Designing an antibody Fv against an ABM domain-containing protein

Target, an ABM domain-containing protein from Rhodobacterales: MEDTMSELSIFATIRPKPEHRADALAAIHSVLDATRAEPGCRRFELNVDAGADDALYLVETWQDDAALETHYAQDYIREVFAAYETWLTEPVQIVRMRREG

Starting binder, numbered sequentially along each chain: VH: QVQLVQSGGGVVQPRRSLRLSCAASGFTFSDYDMHWVRQAPGKGLEWVAVIRAKEGNTYYADSVKGRFTVSRDNSKNTLYLQMNSLRAEDTSVYYCARMYEYFSYPGSSEDYIDTWGQGTLVTVSS VL: QPVLTQPPSASGSPGQRVTISCSGSSSDLVLYFVNWYQQLPGTAPKLLIYSNNQRPSGVPDRFSGSKSGTSASLAISGLQSEDEAVYYCAAWEISEWSGPVFGGGTKLTVL

All structures and binding outcomes here are computed predictions, not laboratory measurements.

1. Is the candidate with heavy R52→E + heavy Y59→W + light I94→D a better binder than the starting sequence? Result: No, it is predicted to be far poorer. Heavy R52 originally forms a salt bridge with target E85, heavy Y59 hydrogen-bonds to that same glutamate, and light I94 rests against target Y72. The candidate cannot be placed reliably, but an acid facing another acid and a charge replacing a hydrophobic contact are both plausible costs.

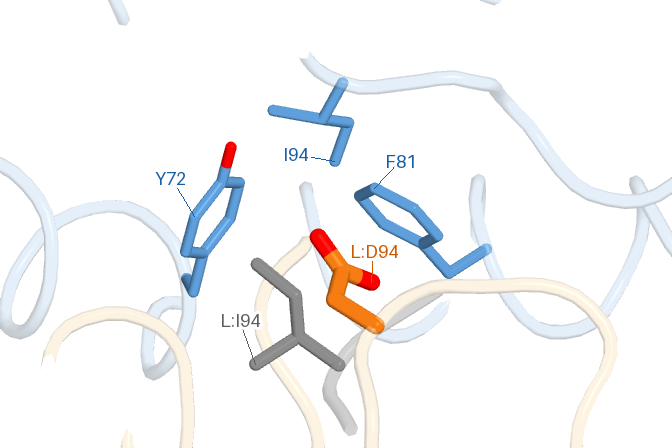
Light I94→D is overlaid on the parent pose, with the old side chain gray, the new one orange, and target Y72, F81 and I94 blue. Here and below, any dashes link polar atoms that lie close in one sampled model; the text goes by what most predictions agree on, which may be fewer bonds.

2. Does heavy K54→R + light V30→G + light W97→F damage the interface? Result: Yes, predicted binding suffers greatly. In the parent sequence, light V30 touches target D65 and R96, light W97 in CDR-L3 covers target E85 and the L88–P91 loop, and heavy K54 has no stable contact. No dependable pose emerges, perhaps because two contacting side chains shrink at once.

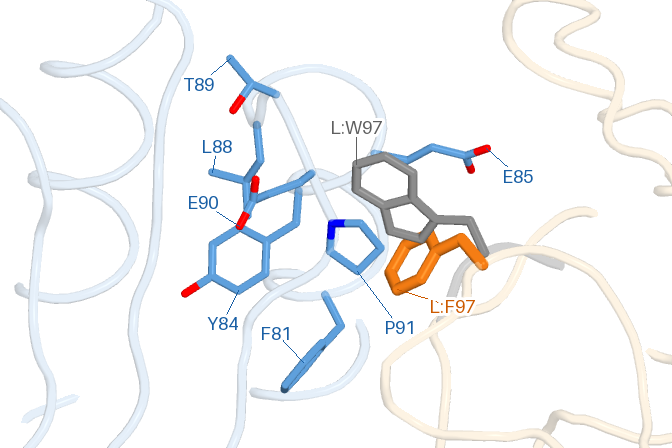
Light W97→F is overlaid on the parent pose beside target E85 and L88–P91.

3. Does binding go down with heavy S109→W? Result: No, it is expected to hold about steady. This CDR-H3 serine only grazes target R78, whereas tryptophan lies against it and adds a hydrogen bond through its backbone. Those gains may be offset as heavy E110 loses its packing with target R78, and light F33 with target Y72. The swap is not kept.

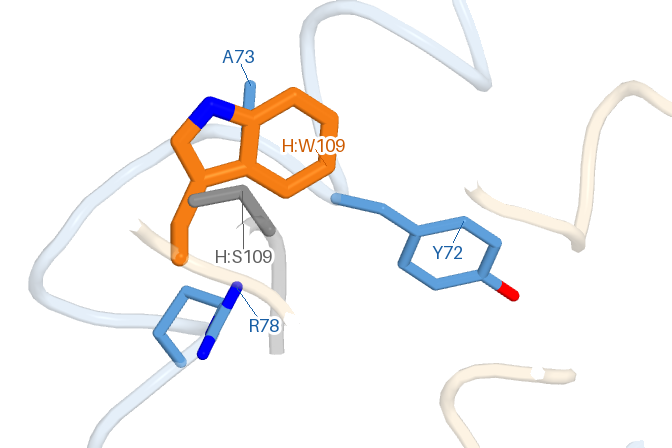
Heavy S109→W is shown near target Y72, A73 and R78, with the parent overlaid on the new pose.

4. Is light E96→S harmful or helpful? Result: Helpful, by the prediction. Neither side chain at this CDR-L3 position holds a contact with the target, so the effect seems indirect. Light Y32 gains packing with target E69 and a hydrogen bond to target R96, and the light F33 backbone bonds to target E69. Meanwhile, light D28 lets go of target R96, and heavy E110 stops packing against target R78. Removing the charge may let the neighboring loops settle differently. This candidate becomes the parent sequence.

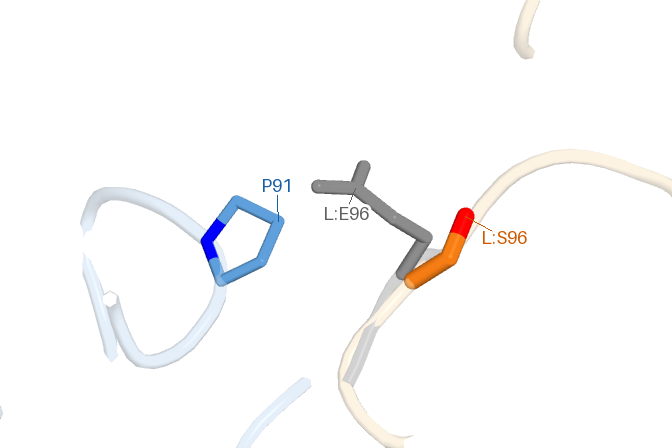
Light E96→S is shown with target P91.

5. Which binds more strongly, the parent sequence or heavy R52→A + heavy Y59→R + light W97→Y? Result: The parent sequence, by a wide computed margin. All three original residues meet target E85, and light W97 also lies along the adjoining loop. The candidate's placement is uncertain, but alanine cannot keep the salt bridge, and tyrosine offers less surface than tryptophan.

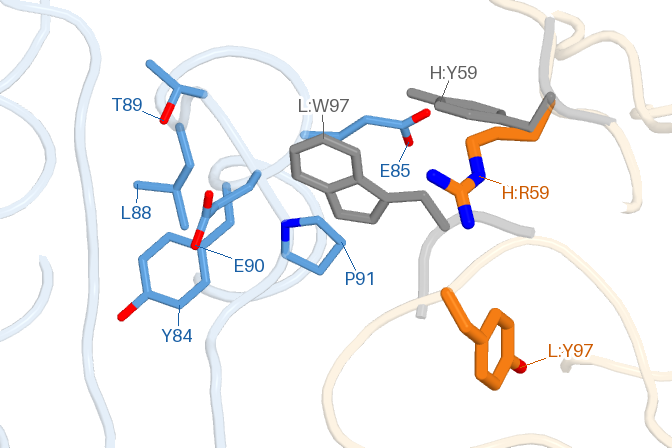
Light W97→Y and heavy Y59→R are overlaid on the parent pose near target Y84, E85 and L88–P91.

6. Does heavy N57→R + heavy G107→S + heavy S108→K make a better binder than the parent sequence? Result: Yes, it is predicted to bind better. In CDR-H2, heavy N57 scarcely reaches target E85, while the longer arginine hydrogen-bonds to the backbone of target E85 and L88, despite the nearby positive charge of target K17. Heavy positions 107 and 108 only brush target R78 before and after. The pose also shifts, restoring the salt bridge from light D28 to target R96. The arginine is a plausible contributor, though its effect is not isolated. All three swaps carry forward.

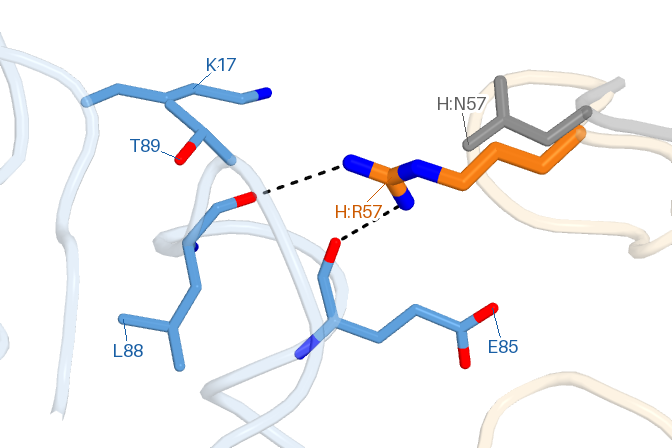
Heavy N57→R is shown with target K17, E85, L88 and T89, with the parent overlaid on the new pose.

7. Is the interface damaged by heavy M99→Q + light I94→V? Result: No, modelled binding benefits. Heavy position 99 has no lasting target contact in either form. The smaller light V94 stays against target Y72 but gives up target F81. Elsewhere, heavy P106 comes to rest on target E79, and heavy K108 forms a salt bridge with target D75. CDR-H3 may therefore sit better, through either swap or both. The pair joins the parent sequence.

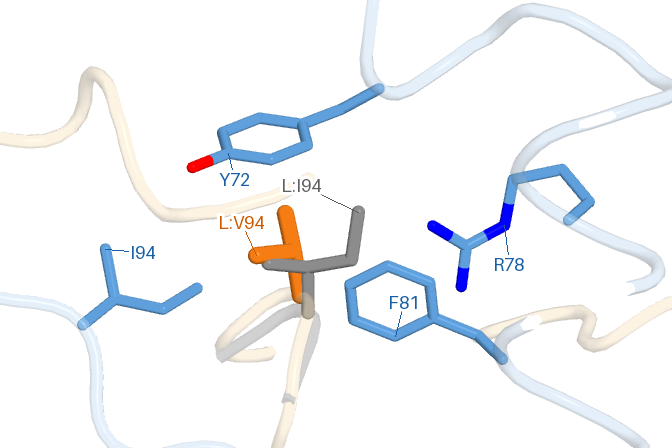
Light I94→V is shown among target Y72, R78, F81 and I94.

8. Does binding fall with heavy D111→W + light W97→L? Result: Yes, it is predicted to drop sharply. Heavy D111 pairs with target R78 in the parent sequence, and light W97 spans target E85 and L88–P91. There is no trustworthy new pose, but losing both a charge pair and a broad aromatic surface could explain the drop.

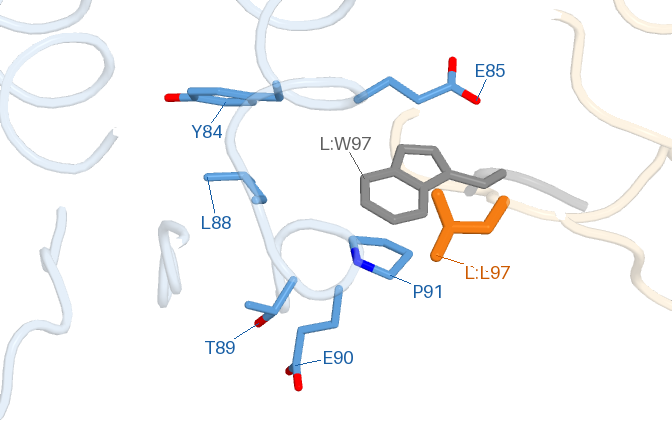
Light W97→L is overlaid on the parent pose beside target Y84, E85 and L88–P91.

9. Is heavy P106→N + light F33→D + light S95→M harmful or helpful? Result: Very harmful, the prediction suggests. Heavy position 106 loses its contact with target E79. Light position 33 trades packing across target Y72, A73 and R78 for a salt bridge to that arginine. Light M95 reaches target Y72, F81, V92 and I94, but lacks the serine's hydrogen bond to the target V92 backbone. The new contacts apparently cannot replace the old fit.

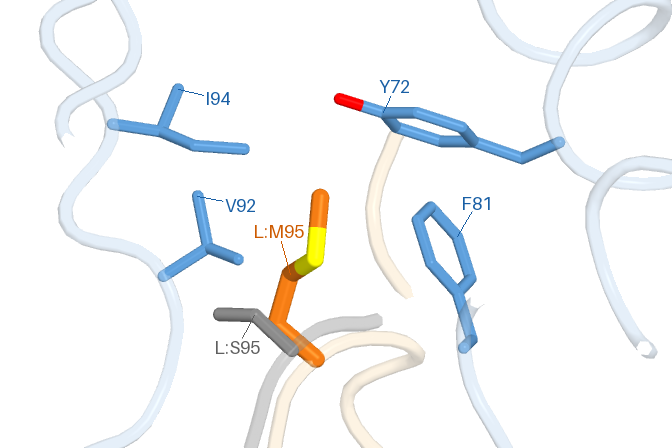
Light S95→M is shown with target Y72, F81, V92 and I94.

10. How does heavy S107→P + heavy K108→S + light V94→I rank against the parent sequence? Result: The parent sequence is predicted to bind far more strongly. Serine at heavy position 108 gives up the salt bridge to target D75 and the lysine's packing along target D75, R78 and E79. Heavy position 107 remains peripheral, although proline could constrain the loop. Light I94 adds contacts with target F81 and I94, so touching more of this hydrophobic patch does not seem to compensate.

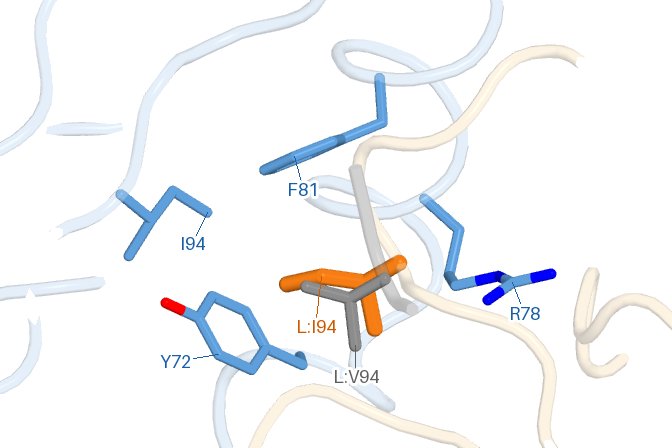
Light V94→I is shown among target Y72, R78, F81 and I94.

11. Is the heavy P106→Y + heavy K108→R + heavy D111→S candidate a better binder than the parent sequence? Result: No, it is computed to be much poorer. Heavy Y106 and S111 make no consistent contact, forfeiting packing with target E79 and the salt bridge to target R78. Heavy R108 keeps the positive charge yet only skims target D75. Unchanged heavy S109 also loses contacts with target R78, F81 and A82, suggesting that CDR-H3 loosens as a whole.

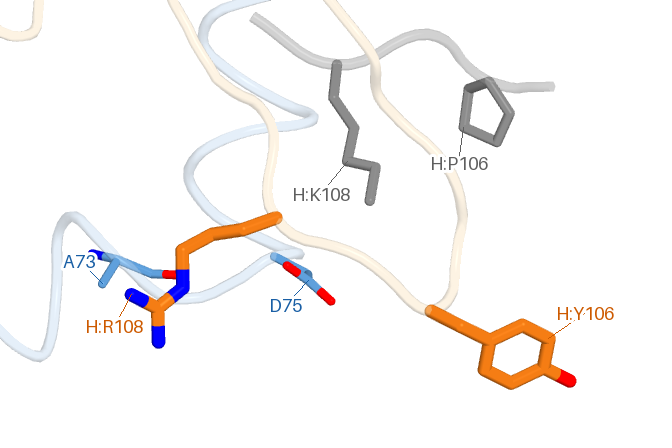
Heavy K108→R and heavy P106→Y are shown near target A73 and D75, with the parent overlaid on the new pose.

12. Does heavy D111→L damage the interface? Result: Yes, binding is expected to suffer. Aspartate forms a salt bridge with target R78, whereas uncharged leucine hardly meets it. CDR-H2 contacts also rearrange, with heavy K54 losing its bond to the target A82 backbone and gaining one to target T86. This single swap shows that the position matters, probably through its charge pair.

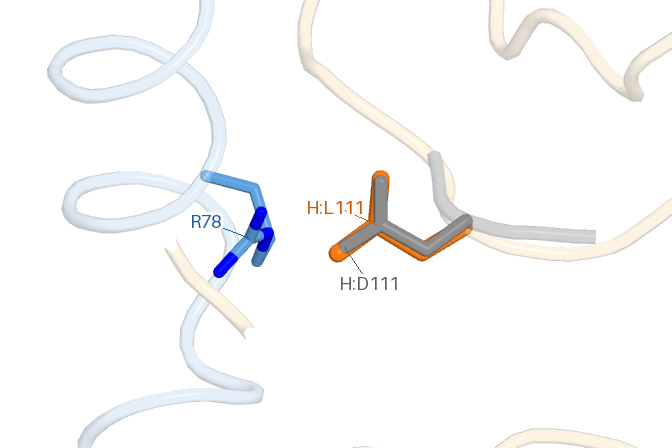
Heavy D111→L is shown with target R78.

13. Does introducing light F33→T + light S95→R lower binding? Result: Yes, modelled binding falls steeply. Threonine loses the ring's contacts with target Y72, A73 and R78. Light R95 keeps a hydrogen bond to the target V92 backbone, but brings a bulky, charged side chain against hydrophobic target F81 and I94. Either change could be responsible.

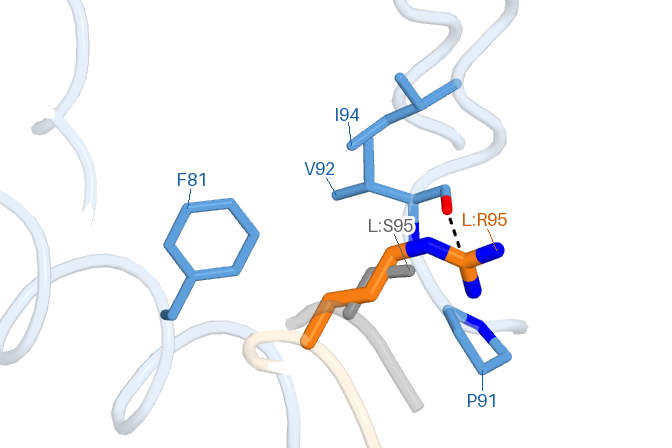
Light S95→R is shown with target F81, P91, V92 and I94.

14. Does light D28→Q + light W97→Q harm or help? Result: It is predicted to do great harm. Light D28 forms a salt bridge with target R96, although it also sits near acidic target D65. Glutamine can supply neither that bridge nor the wide ring that light W97 lays on the target loop. These explanations remain inferences, since the candidate finds no convincing pose.

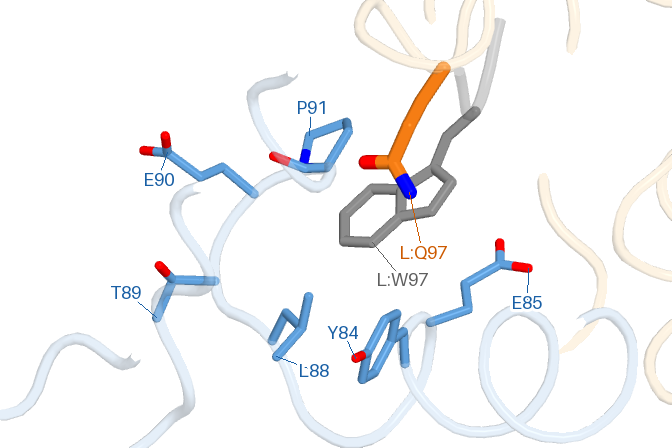
Light W97→Q is overlaid on the parent pose near target Y84, E85 and L88–P91.

15. Which is the stronger binder, heavy R52→Y + heavy K108→W + light W97→K or the parent sequence? Result: The parent sequence, by a large predicted margin. The heavy swaps remove the positive partners of target E85 and D75, while the light swap replaces a flat ring with a flexible, charged chain. The new contacts cannot be assigned with confidence, but several anchors are probably weakened together.

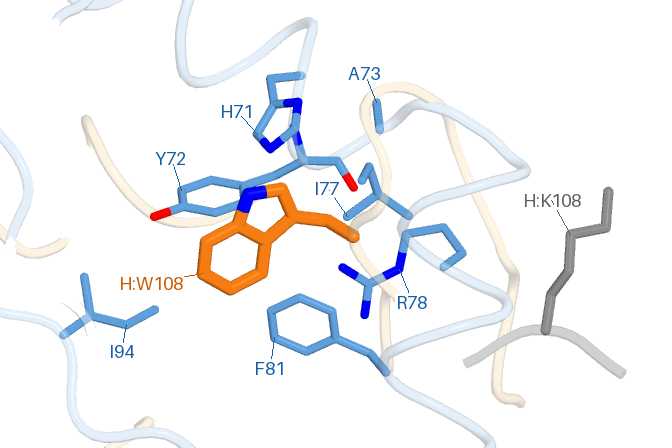
Heavy K108→W is overlaid on the parent pose near target H71, Y72, A73, I77 and R78.

16. Does heavy E55→Q + heavy S109→D + light L31→W damage the interface? Result: Yes, computed binding suffers severely. In the parent sequence, heavy E55 pairs with target K17, and heavy S109 hydrogen-bonds to target R78 while nestling against target F81 and A82. Light L31 contacts target Y72 and I94. The candidate's pose is unresolved, so a lost salt bridge, a partly buried charge and crowding are only possible causes.

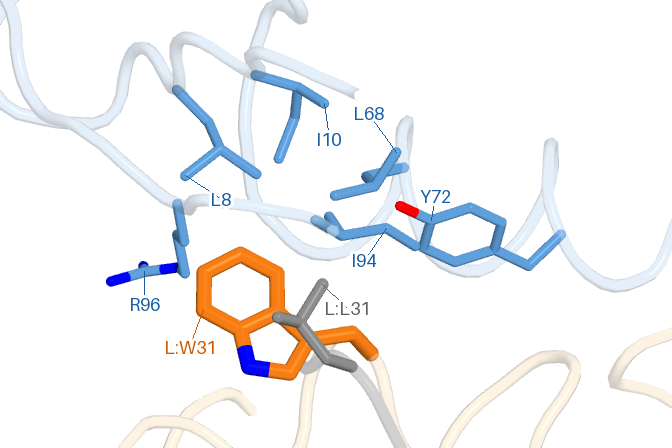
Light L31→W is overlaid on the parent pose among target L8, I10, L68, Y72, I94 and R96.

The best design is candidate 7, which is predicted to bind far better than the start and has a confidently modelled interface. It carries heavy N57→R + heavy M99→Q + heavy G107→S + heavy S108→K + light I94→V + light E96→S.

Final sequence: VH: QVQLVQSGGGVVQPRRSLRLSCAASGFTFSDYDMHWVRQAPGKGLEWVAVIRAKEGRTYYADSVKGRFTVSRDNSKNTLYLQMNSLRAEDTSVYYCARQYEYFSYPSKSEDYIDTWGQGTLVTVSS VL: QPVLTQPPSASGSPGQRVTISCSGSSSDLVLYFVNWYQQLPGTAPKLLIYSNNQRPSGVPDRFSGSKSGTSASLAISGLQSEDEAVYYCAAWEVSSWSGPVFGGGTKLTVL

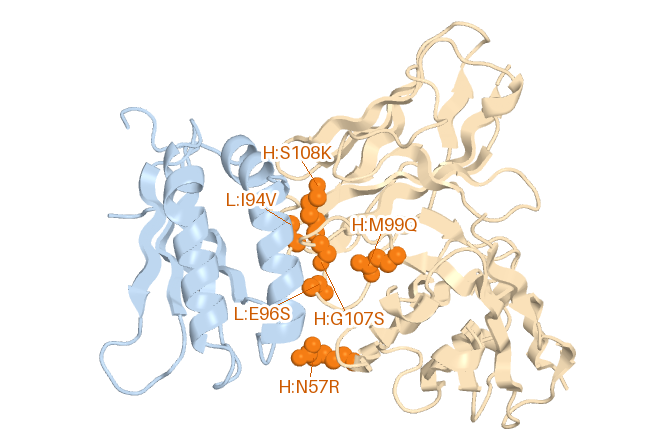
The final complex shows the target in pale blue and the binder in pale orange, with side chains that differ from the start as orange spheres.

The predictions favor complementary charges along the target's helices: heavy D111 for target R78, heavy K108 for target D75, and heavy R52 for target E85. Of these, only the aspartate is tested alone. The favored design also has a long hydrogen-bond donor at heavy position 57 to reach the target backbone, a compact serine at heavy position 109, and acidic light D28 opposite target R96.

On the light chain, the predictions favor tryptophan at 97 against the target L88–P91 loop, with hydrophobic light L31, F33 and V94 around target Y72. They also favor small, neutral serines at light positions 95 and 96, the first bonding to the target backbone and the second apparently acting indirectly.

They argue against giving up the helix salt bridges or the ring of light F33, and against assuming that added bulk improves the fit. Every candidate that replaces light W97, even with another aromatic residue, is predicted to bind far worse. Each also carries other swaps, but the pattern favors leaving that tryptophan in place.